A methionine in a surface loop of the target lies between a strand carrying a tyrosine and a helix that begins with a leucine. This site belongs to a thiamine-binding protein domain-containing protein from Planctomycetota, and the binder is a helical miniprotein of 81 residues. All structures and binding outcomes here are computed, and none is measured.

Target sequence: MRVQAEVSLYPLRTGKLSGPVKEFCDVLRSHGLSVETRSMSTLVTGESDKLFDAVKEGFDVAAQRTEIVIDCRISNACPEAAGQKLTENERVD

Starting binder: GRELDSWEILDEIMPGAEGVETPAEIRDARAEALRKLRRLRREYLAEAESEEERREIRRVFADMRRHILRLFDLLLEAASR

Modelled complex:
């Protein structure tokens, strides 16, 4: 199913945050997810199975560098997840 | 106005791995990071050329402040175990 997530990676004990964050976003994109960088978080859109697989891989990659925390909020209530036009057999609301 | 790259700014502010091992060191590093953030905010606002740009600067720096505080809270949790 289509989902949207807001994801924030917190690499602990490092003064270089941009590298790990960029690498994490690259992992997400490699799974075919749409990735939009916001000021301090990442908006991710795509299929739920790809999202969970990508976050797991991104966690594993980032955790090899240092201790990390990921904050993640995931929803299927996004406009794009609901975006199929009604195909009527006259299915109306 | 000055180019606003929030992650590049955080790279300038955040401490390295050393000097953030104890709660006291982490609190000191937090205070220093917040001082640097306040200074940089003033610099960005001084170079802003419109009220729209100032609103964006304020929004981004508020987001960075929240992110910094969350990060240091997580560091304190890890160090307190």
């Amino acid at each position: 199913m289509r989902v949207q997530a807001e994801v924030s990676l917190y690499p602990l004990r490092t003064g270089k945050l941009s590298g790990p964050v960029k690498e994490f976003c690259d992992v997400l994109r490699s799974h075919g997810l749409s990735v939009e960088t916001r000021s301090m978080s990442t908006l991710v859109t795509g299929e739920s199975d790809k999202l969970f697989d990508a976050v797991k891989e991104g966690f594993d990659v980032a955790a090899q560098r240092t201790e990390i925390v990921i904050d993640c909020r995931i929803s299927n209530a996004c406009p794009e997840a609901a975006g199929q036009k009604l195909t009527e057999n006259e299915r109306v609301d | 106005g000055r180019e606003l790259d929030s992650w590049e700014i955080l790279d300038e502010i955040m401490p390295g791995a050393e000097g953030v091992e104890t709660p006291a060191e982490i609190r000191d590093a937090r205070a220093e990071a917040l001082r640097k953030l306040r200074r940089l905010r003033r610099e960005y606002l001084a170079e802003a050329e419109s009220e729209e740009e100032r609103r964006e600067i304020r929004r981004v720096f508020a987001d960075m402040r929240r992110h910094i505080l969350r990060l240091f809270d997580l560091l304190l949790e890890a160090a307190s175990r």

The binder meets the site with its first helix, the following loop and its third helix. Each variant makes one change to the working design, the best so far, which is initially the starting binder.

The change p.Arg39Glu reverses a charge in the binder's second helix, where arginine has no steady target contact. Is binding predicted to improve on the working design? No, it is on a par. Glutamate also stays clear of the target, which probably explains the indifference, although a backbone hydrogen bond from binder Pro15 to target Gly15 disappears.

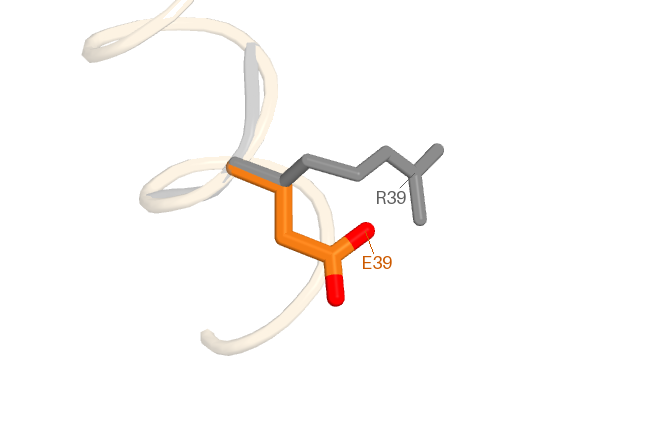
Close-up of p.Arg39Glu, with the old side chain gray and the new one orange; target residues, blue in these views, are too distant to appear here. These views use one predicted model apiece and draw its polar contacts as dashes; the discussion ignores those that don't recur across predictions.

In the third helix, p.His67Leu replaces a histidine that rests against target Tyr10 and Met40. Does the model say this helps or harms binding? It harms it. Leucine keeps Met40 but loses Tyr10, and binder Ser6 and Val60 let go of target Ser39. A flat ring seems to suit the space beside Tyr10 better than a branched aliphatic group.

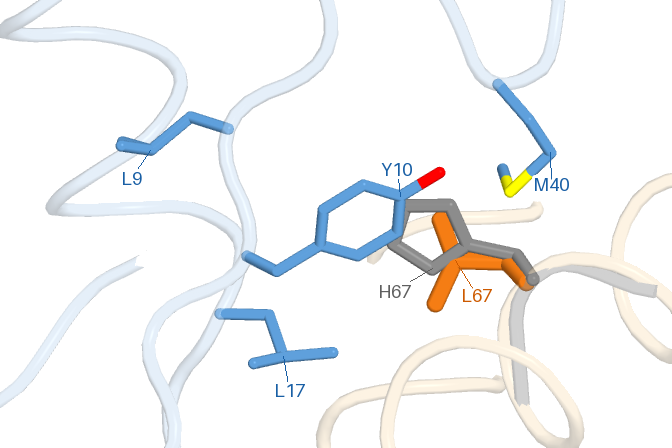
Close-up of p.His67Leu with target Leu9, Tyr10, Leu17 and Met40.

With p.His67Asn, the same histidine between target Tyr10 and Met40 becomes a small amide. What does that do to predicted affinity? It lowers it sharply. Asparagine touches Met40 and hydrogen-bonds to Tyr10 but no longer stacks against it, and the binder loses contacts with target Gly15, Leu17 and Ser39. The hydrogen bond is apparently a poor substitute for a ring's broad surface.

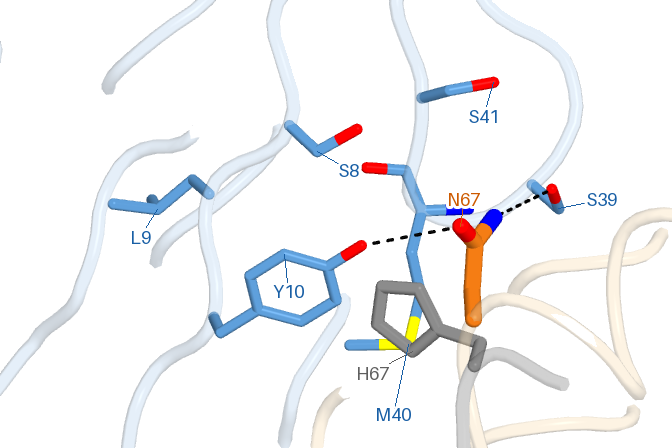
Close-up of p.His67Asn with target residues including Leu9, Tyr10, Ser39 and Met40.

The variant p.Met64Pro alters a third-helix methionine that lies against target Met40. Is it predicted to be an improvement on the working design? No, it is a step backward. Proline only grazes Met40, and the contacts around target Ser39 rearrange. Lost nonpolar contact is a likely cause, along with proline's tendency to distort a helix.

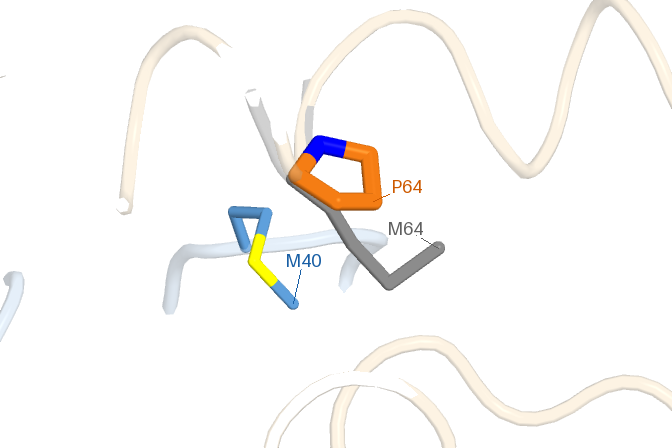
Close-up of p.Met64Pro with target Met40.

In the first helix, p.Asp11Asn neutralizes an aspartate that touches target Lys16 and Ser18 and hydrogen-bonds to the Leu17 and Ser18 backbone and the Ser18 side chain. Is this likely to hurt the modelled interaction? Yes, badly. Asparagine keeps those hydrogen bonds, though packing against Ser18 fades and binder Leu71 and Leu75 lose some contact. The missing charge is the likelier explanation: a carboxylate suits the exposed backbone NH groups at the start of a target helix, especially with a lysine alongside.

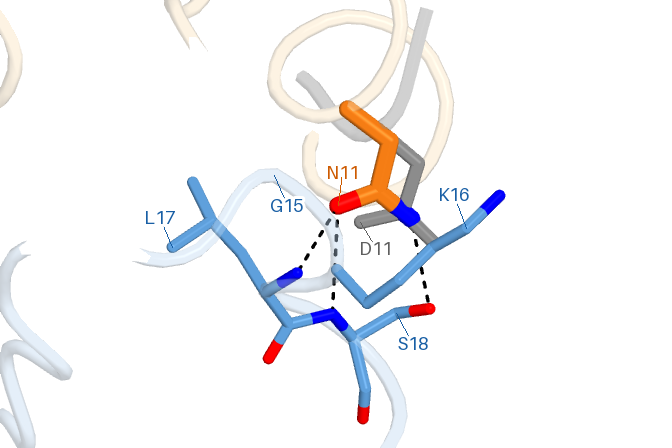
Close-up of p.Asp11Asn with target Gly15, Lys16, Leu17 and Ser18.

In the binder's loop, p.Pro15Met replaces a proline whose backbone hydrogen-bonds to that of target Gly15. Is this a predicted gain in affinity? No, affinity is essentially unchanged. Methionine hardly reaches Gly15, and some binder contacts with target Leu17 and Arg13 lapse. The backbone bond appears dispensable.

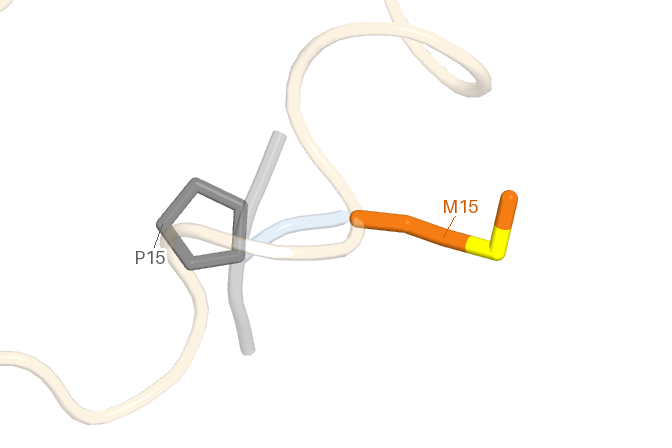
Close-up of p.Pro15Met, with no target residue near enough to be drawn.

The change p.Asp63Leu removes a third-helix aspartate that hydrogen-bonds to target Ser39 and touches Met40. Does computed binding improve over the working design? No, it stays level. Leucine keeps the Met40 contact and gives up the hydrogen bond, while binder Trp7 gains one to the Ser39 backbone. These shifts may offset each other.

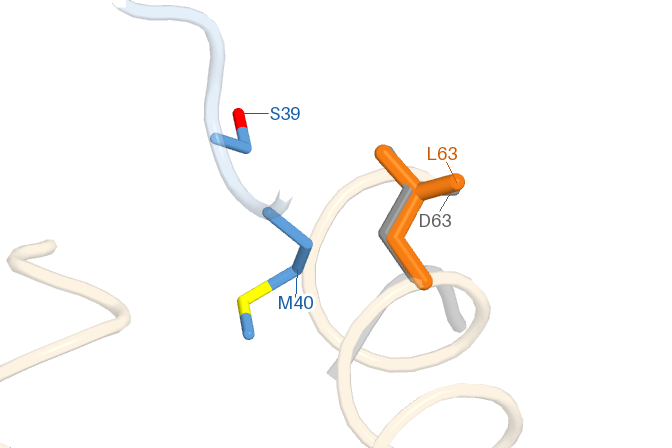
Close-up of p.Asp63Leu with target Ser39 and Met40.

With p.Pro15Tyr, an aromatic residue replaces the loop proline that bonds through its backbone to target Gly15. Does this help or harm predicted binding? Neither, really. Tyrosine, like methionine, only brushes Gly15, suggesting that side chains here have little target surface to work with.

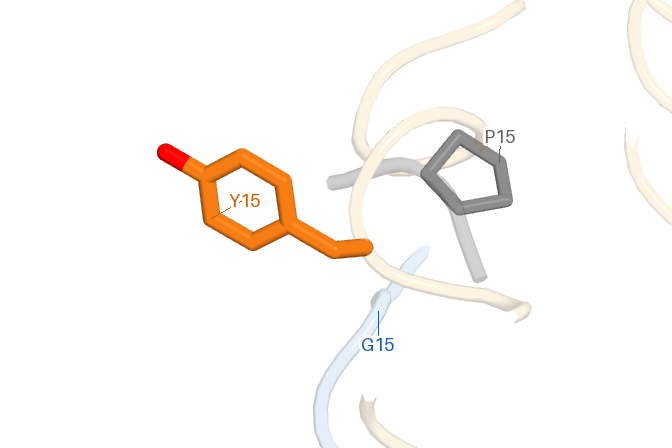
Close-up of p.Pro15Tyr with target Gly15.

Near the end of the third helix, p.Ala78Gln lengthens an alanine that scarcely reaches target Arg13. What happens to computed affinity? It stays about the same. Glutamine hydrogen-bonds to target Arg13 and Glu67, while the binder's loop loses contacts with target Leu17 and Gly15. Hydrogen bonds at an exposed rim compete with water and may add little.

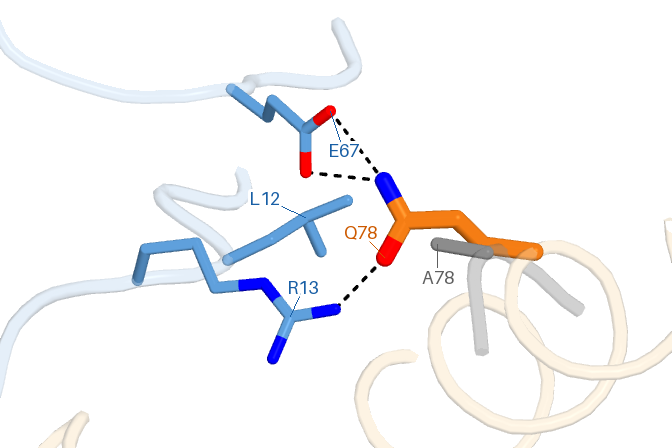
Close-up of p.Ala78Gln with target Leu12, Arg13 and Glu67.

The variant p.Met14Asp puts a charge in the binder's loop, where methionine leans on target Leu17. Does the model rate it above the working design? No, it falls behind. Aspartate contacts target Lys16 instead, binder Trp7 and Leu10 both lose Leu17, and Trp7 also loses target Met40. A short, charged side chain probably unsettles the nonpolar cluster around Leu17, despite new loop contacts nearby.

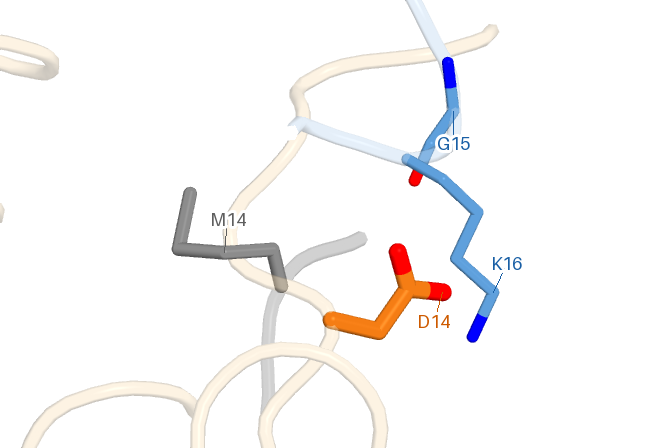
Close-up of p.Met14Asp with target Gly15 and Lys16, the old binder laid onto the new pose.

In the first helix, p.Trp7Glu replaces a tryptophan that spans target Leu17, Ser18, Val21 and Met40. Should that hurt the predicted interaction? Yes, severely. Glutamate touches only target Ser18 and Lys22, and neighboring binder residues lose contacts with target Ser39 and Met40. The large indole presumably covers a hydrophobic patch that a carboxylate cannot.

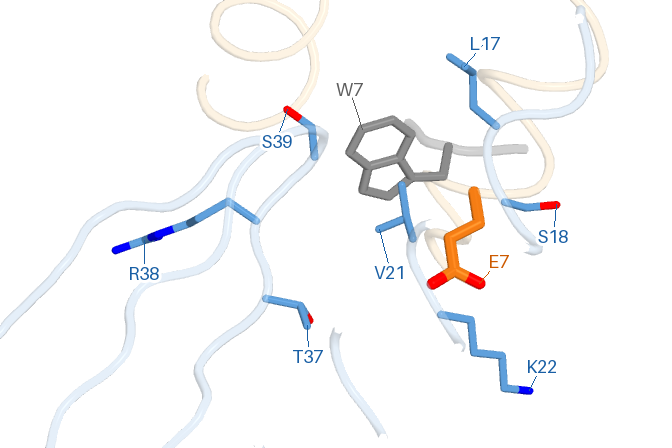
Close-up of p.Trp7Glu with target residues including Leu17, Ser18, Val21 and Lys22.

The change p.Met14Tyr gives a ring to the loop position where methionine rests on target Leu17. Does it bring a gain in modelled affinity? Yes, affinity improves. Tyrosine keeps Leu17, adds target Thr14 and hydrogen-bonds to the target Leu12 backbone. Binder Ala17 gains a backbone bond with Thr14 as Pro15 loses its own to target Gly15. A ring with a polar tip seems to serve both the leucine and the exposed backbone. Tyr14 joins the working design.

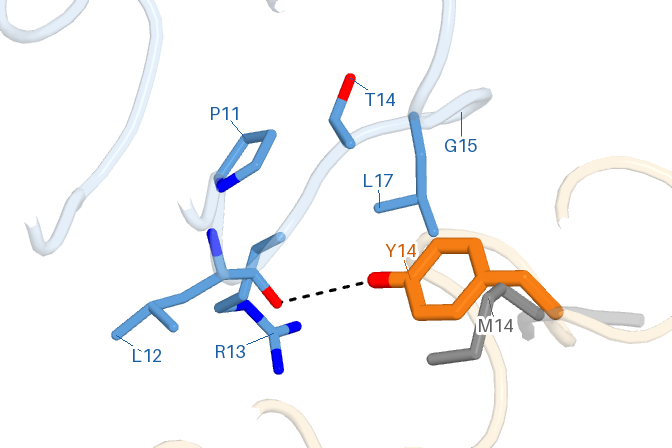
Close-up of p.Met14Tyr with target residues including Leu12, Thr14 and Leu17.

With p.His67Tyr, a larger ring replaces the binder histidine lying against target Tyr10 and Met40. Is predicted binding better than in the working design? Yes, it has improved. Tyrosine keeps both contacts and hydrogen-bonds to the backbone of target Leu9, although binder Tyr14 slips off target Thr14. It probably succeeds by retaining the aromatic face that leucine and asparagine lack while reaching farther than histidine. Tyr67 is carried forward alongside Tyr14.

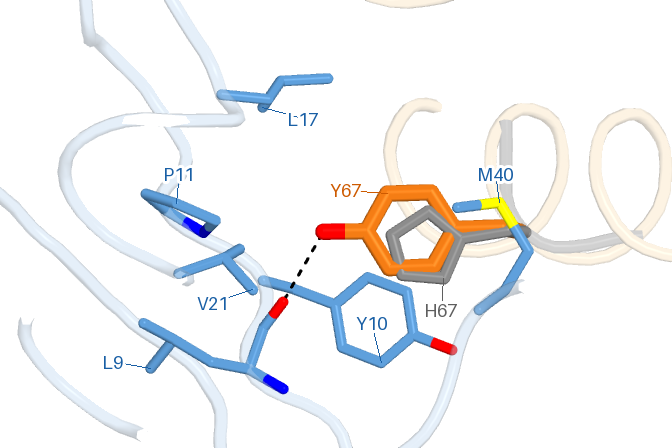
Close-up of p.His67Tyr with target residues including Leu9, Tyr10 and Met40.

The variant p.Tyr14His shrinks the binder's loop tyrosine, which touches target Leu17 and bonds to the Leu12 backbone. Is it expected to help or harm binding? Neither to any real degree. Histidine keeps Leu17 and bonds to the backbone of target Thr14 instead. Either polar ring seems able to do this job, and the working design keeps Tyr14.

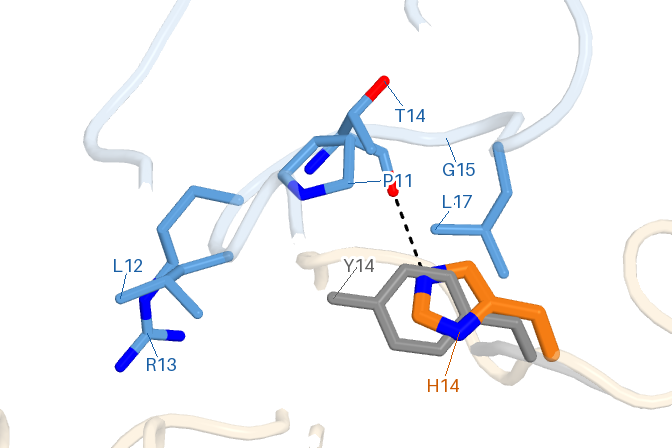
Close-up of p.Tyr14His with target residues including Leu12, Thr14 and Leu17.

In the third helix, p.Met64Ile swaps the methionine against target Met40 for a branched side chain. What is the predicted effect on affinity? It is left much as it was. Isoleucine maintains the Met40 contact, while binder Tyr14 shifts its hydrogen bond from target Leu12 to Thr14. Taken with the proline result, this suggests a need for nonpolar bulk that a helix can accommodate. Met64 stays.

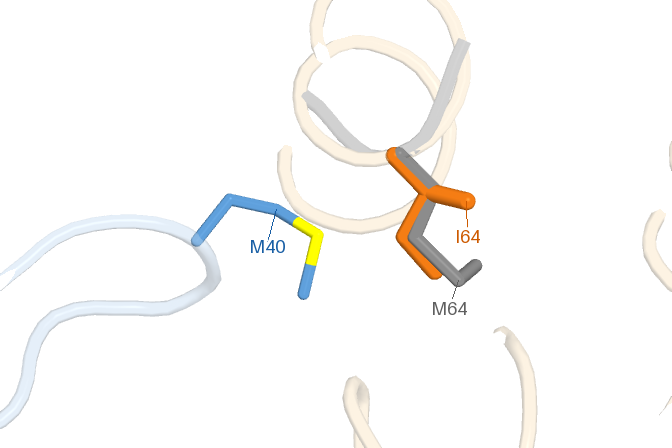
Close-up of p.Met64Ile with target Met40.

The change p.Leu10Met alters a first-helix leucine that, in the working design, now touches only target Met40. Is the variant a predicted improvement? Yes, it is. Methionine reaches both Met40 and target Leu17, and binder Tyr14 regains target Thr14, although Leu71 and Leu75 shed contacts with the target's loop. The longer, flexible chain probably fills the gap between the hydrophobic residues better. Met10 enters the working design.

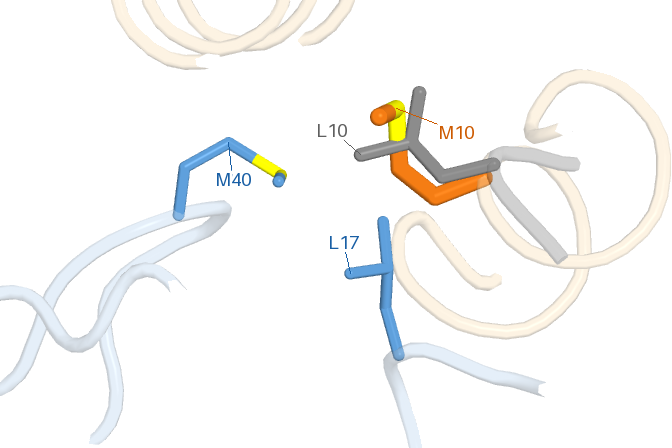
Close-up of p.Leu10Met with target Leu17 and Met40.

In the binder's loop, p.Val20Asp replaces a valine whose backbone hydrogen-bonds to target Arg13. Is this likely to hurt computed binding? No, it probably stays the same. Aspartate makes no lasting target contact, not even a salt bridge to the arginine, and binder Tyr14 and Ala17 lose some hold on the target's loop. The contacts do not explain why these losses cost so little.

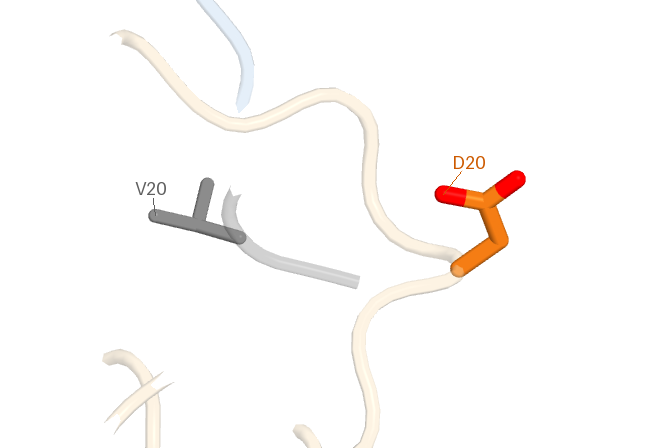
Close-up of p.Val20Asp, the old binder laid onto the new pose, with no target residue near enough to be drawn.

The variant p.Leu71Tyr enlarges a third-helix leucine that sits against target Tyr10 and Leu17. Does predicted affinity rise? No, it is about unchanged. Tyrosine keeps those contacts, adds target Pro11 and Leu12, and hydrogen-bonds to the Pro11 and Arg13 backbone. Binder Tyr14 meanwhile trades its bond to Leu12 for one to target Thr14. The tyrosines may compete for the same stretch of backbone, leaving no net gain, and Leu71 is retained.

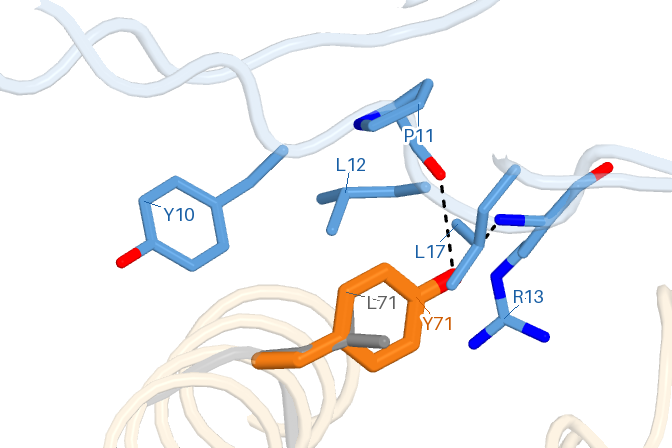
Close-up of p.Leu71Tyr with target Tyr10, Pro11, Leu12, Arg13 and Leu17.

The best design overall combines p.Leu10Met, p.Met14Tyr and p.His67Tyr. It is predicted to bind far better than the starting binder, and its interface is modelled with confidence.

Final binder: GRELDSWEIMDEIYPGAEGVETPAEIRDARAEALRKLRRLRREYLAEAESEEERREIRRVFADMRRYILRLFDLLLEAASR

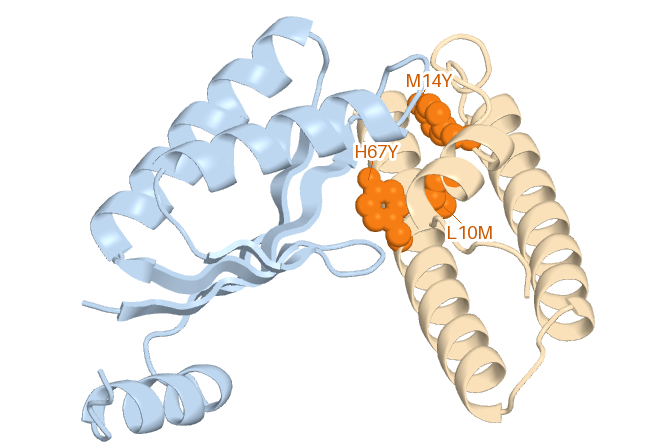
The whole final complex, with the target pale blue, the binder pale orange and side chains that differ from the start as orange spheres.

For this target, the predictions favor close nonpolar cover of its Leu17, Met40 and Tyr10. On the binder, that means tryptophan at position 7, methionine over leucine at 10, and methionine or isoleucine at 64. They also favor polar rings that combine packing with a hydrogen bond to target backbone: tyrosine at 67, and tyrosine or histidine at 14. Aspartate at 11 supplies the preferred negative charge at the start of the target's helix. Position 71 accepts leucine or tyrosine, while 15, 20, 39, 63 and 78 tolerate the changes tried without benefit. Binder Arg70, in a salt bridge with target Asp71, and the nonpolar Leu74 and Leu75 also contribute contacts but remain untested.

The predictions argue against acidic residues at binder positions 7 and 14, neutralizing Asp11, removing the ring at 67 and placing proline at 64. Extra hydrogen bonds alone do not reliably raise modelled affinity; the favored changes preserve the hydrophobic contacts and extend them or add a backbone bond beside them.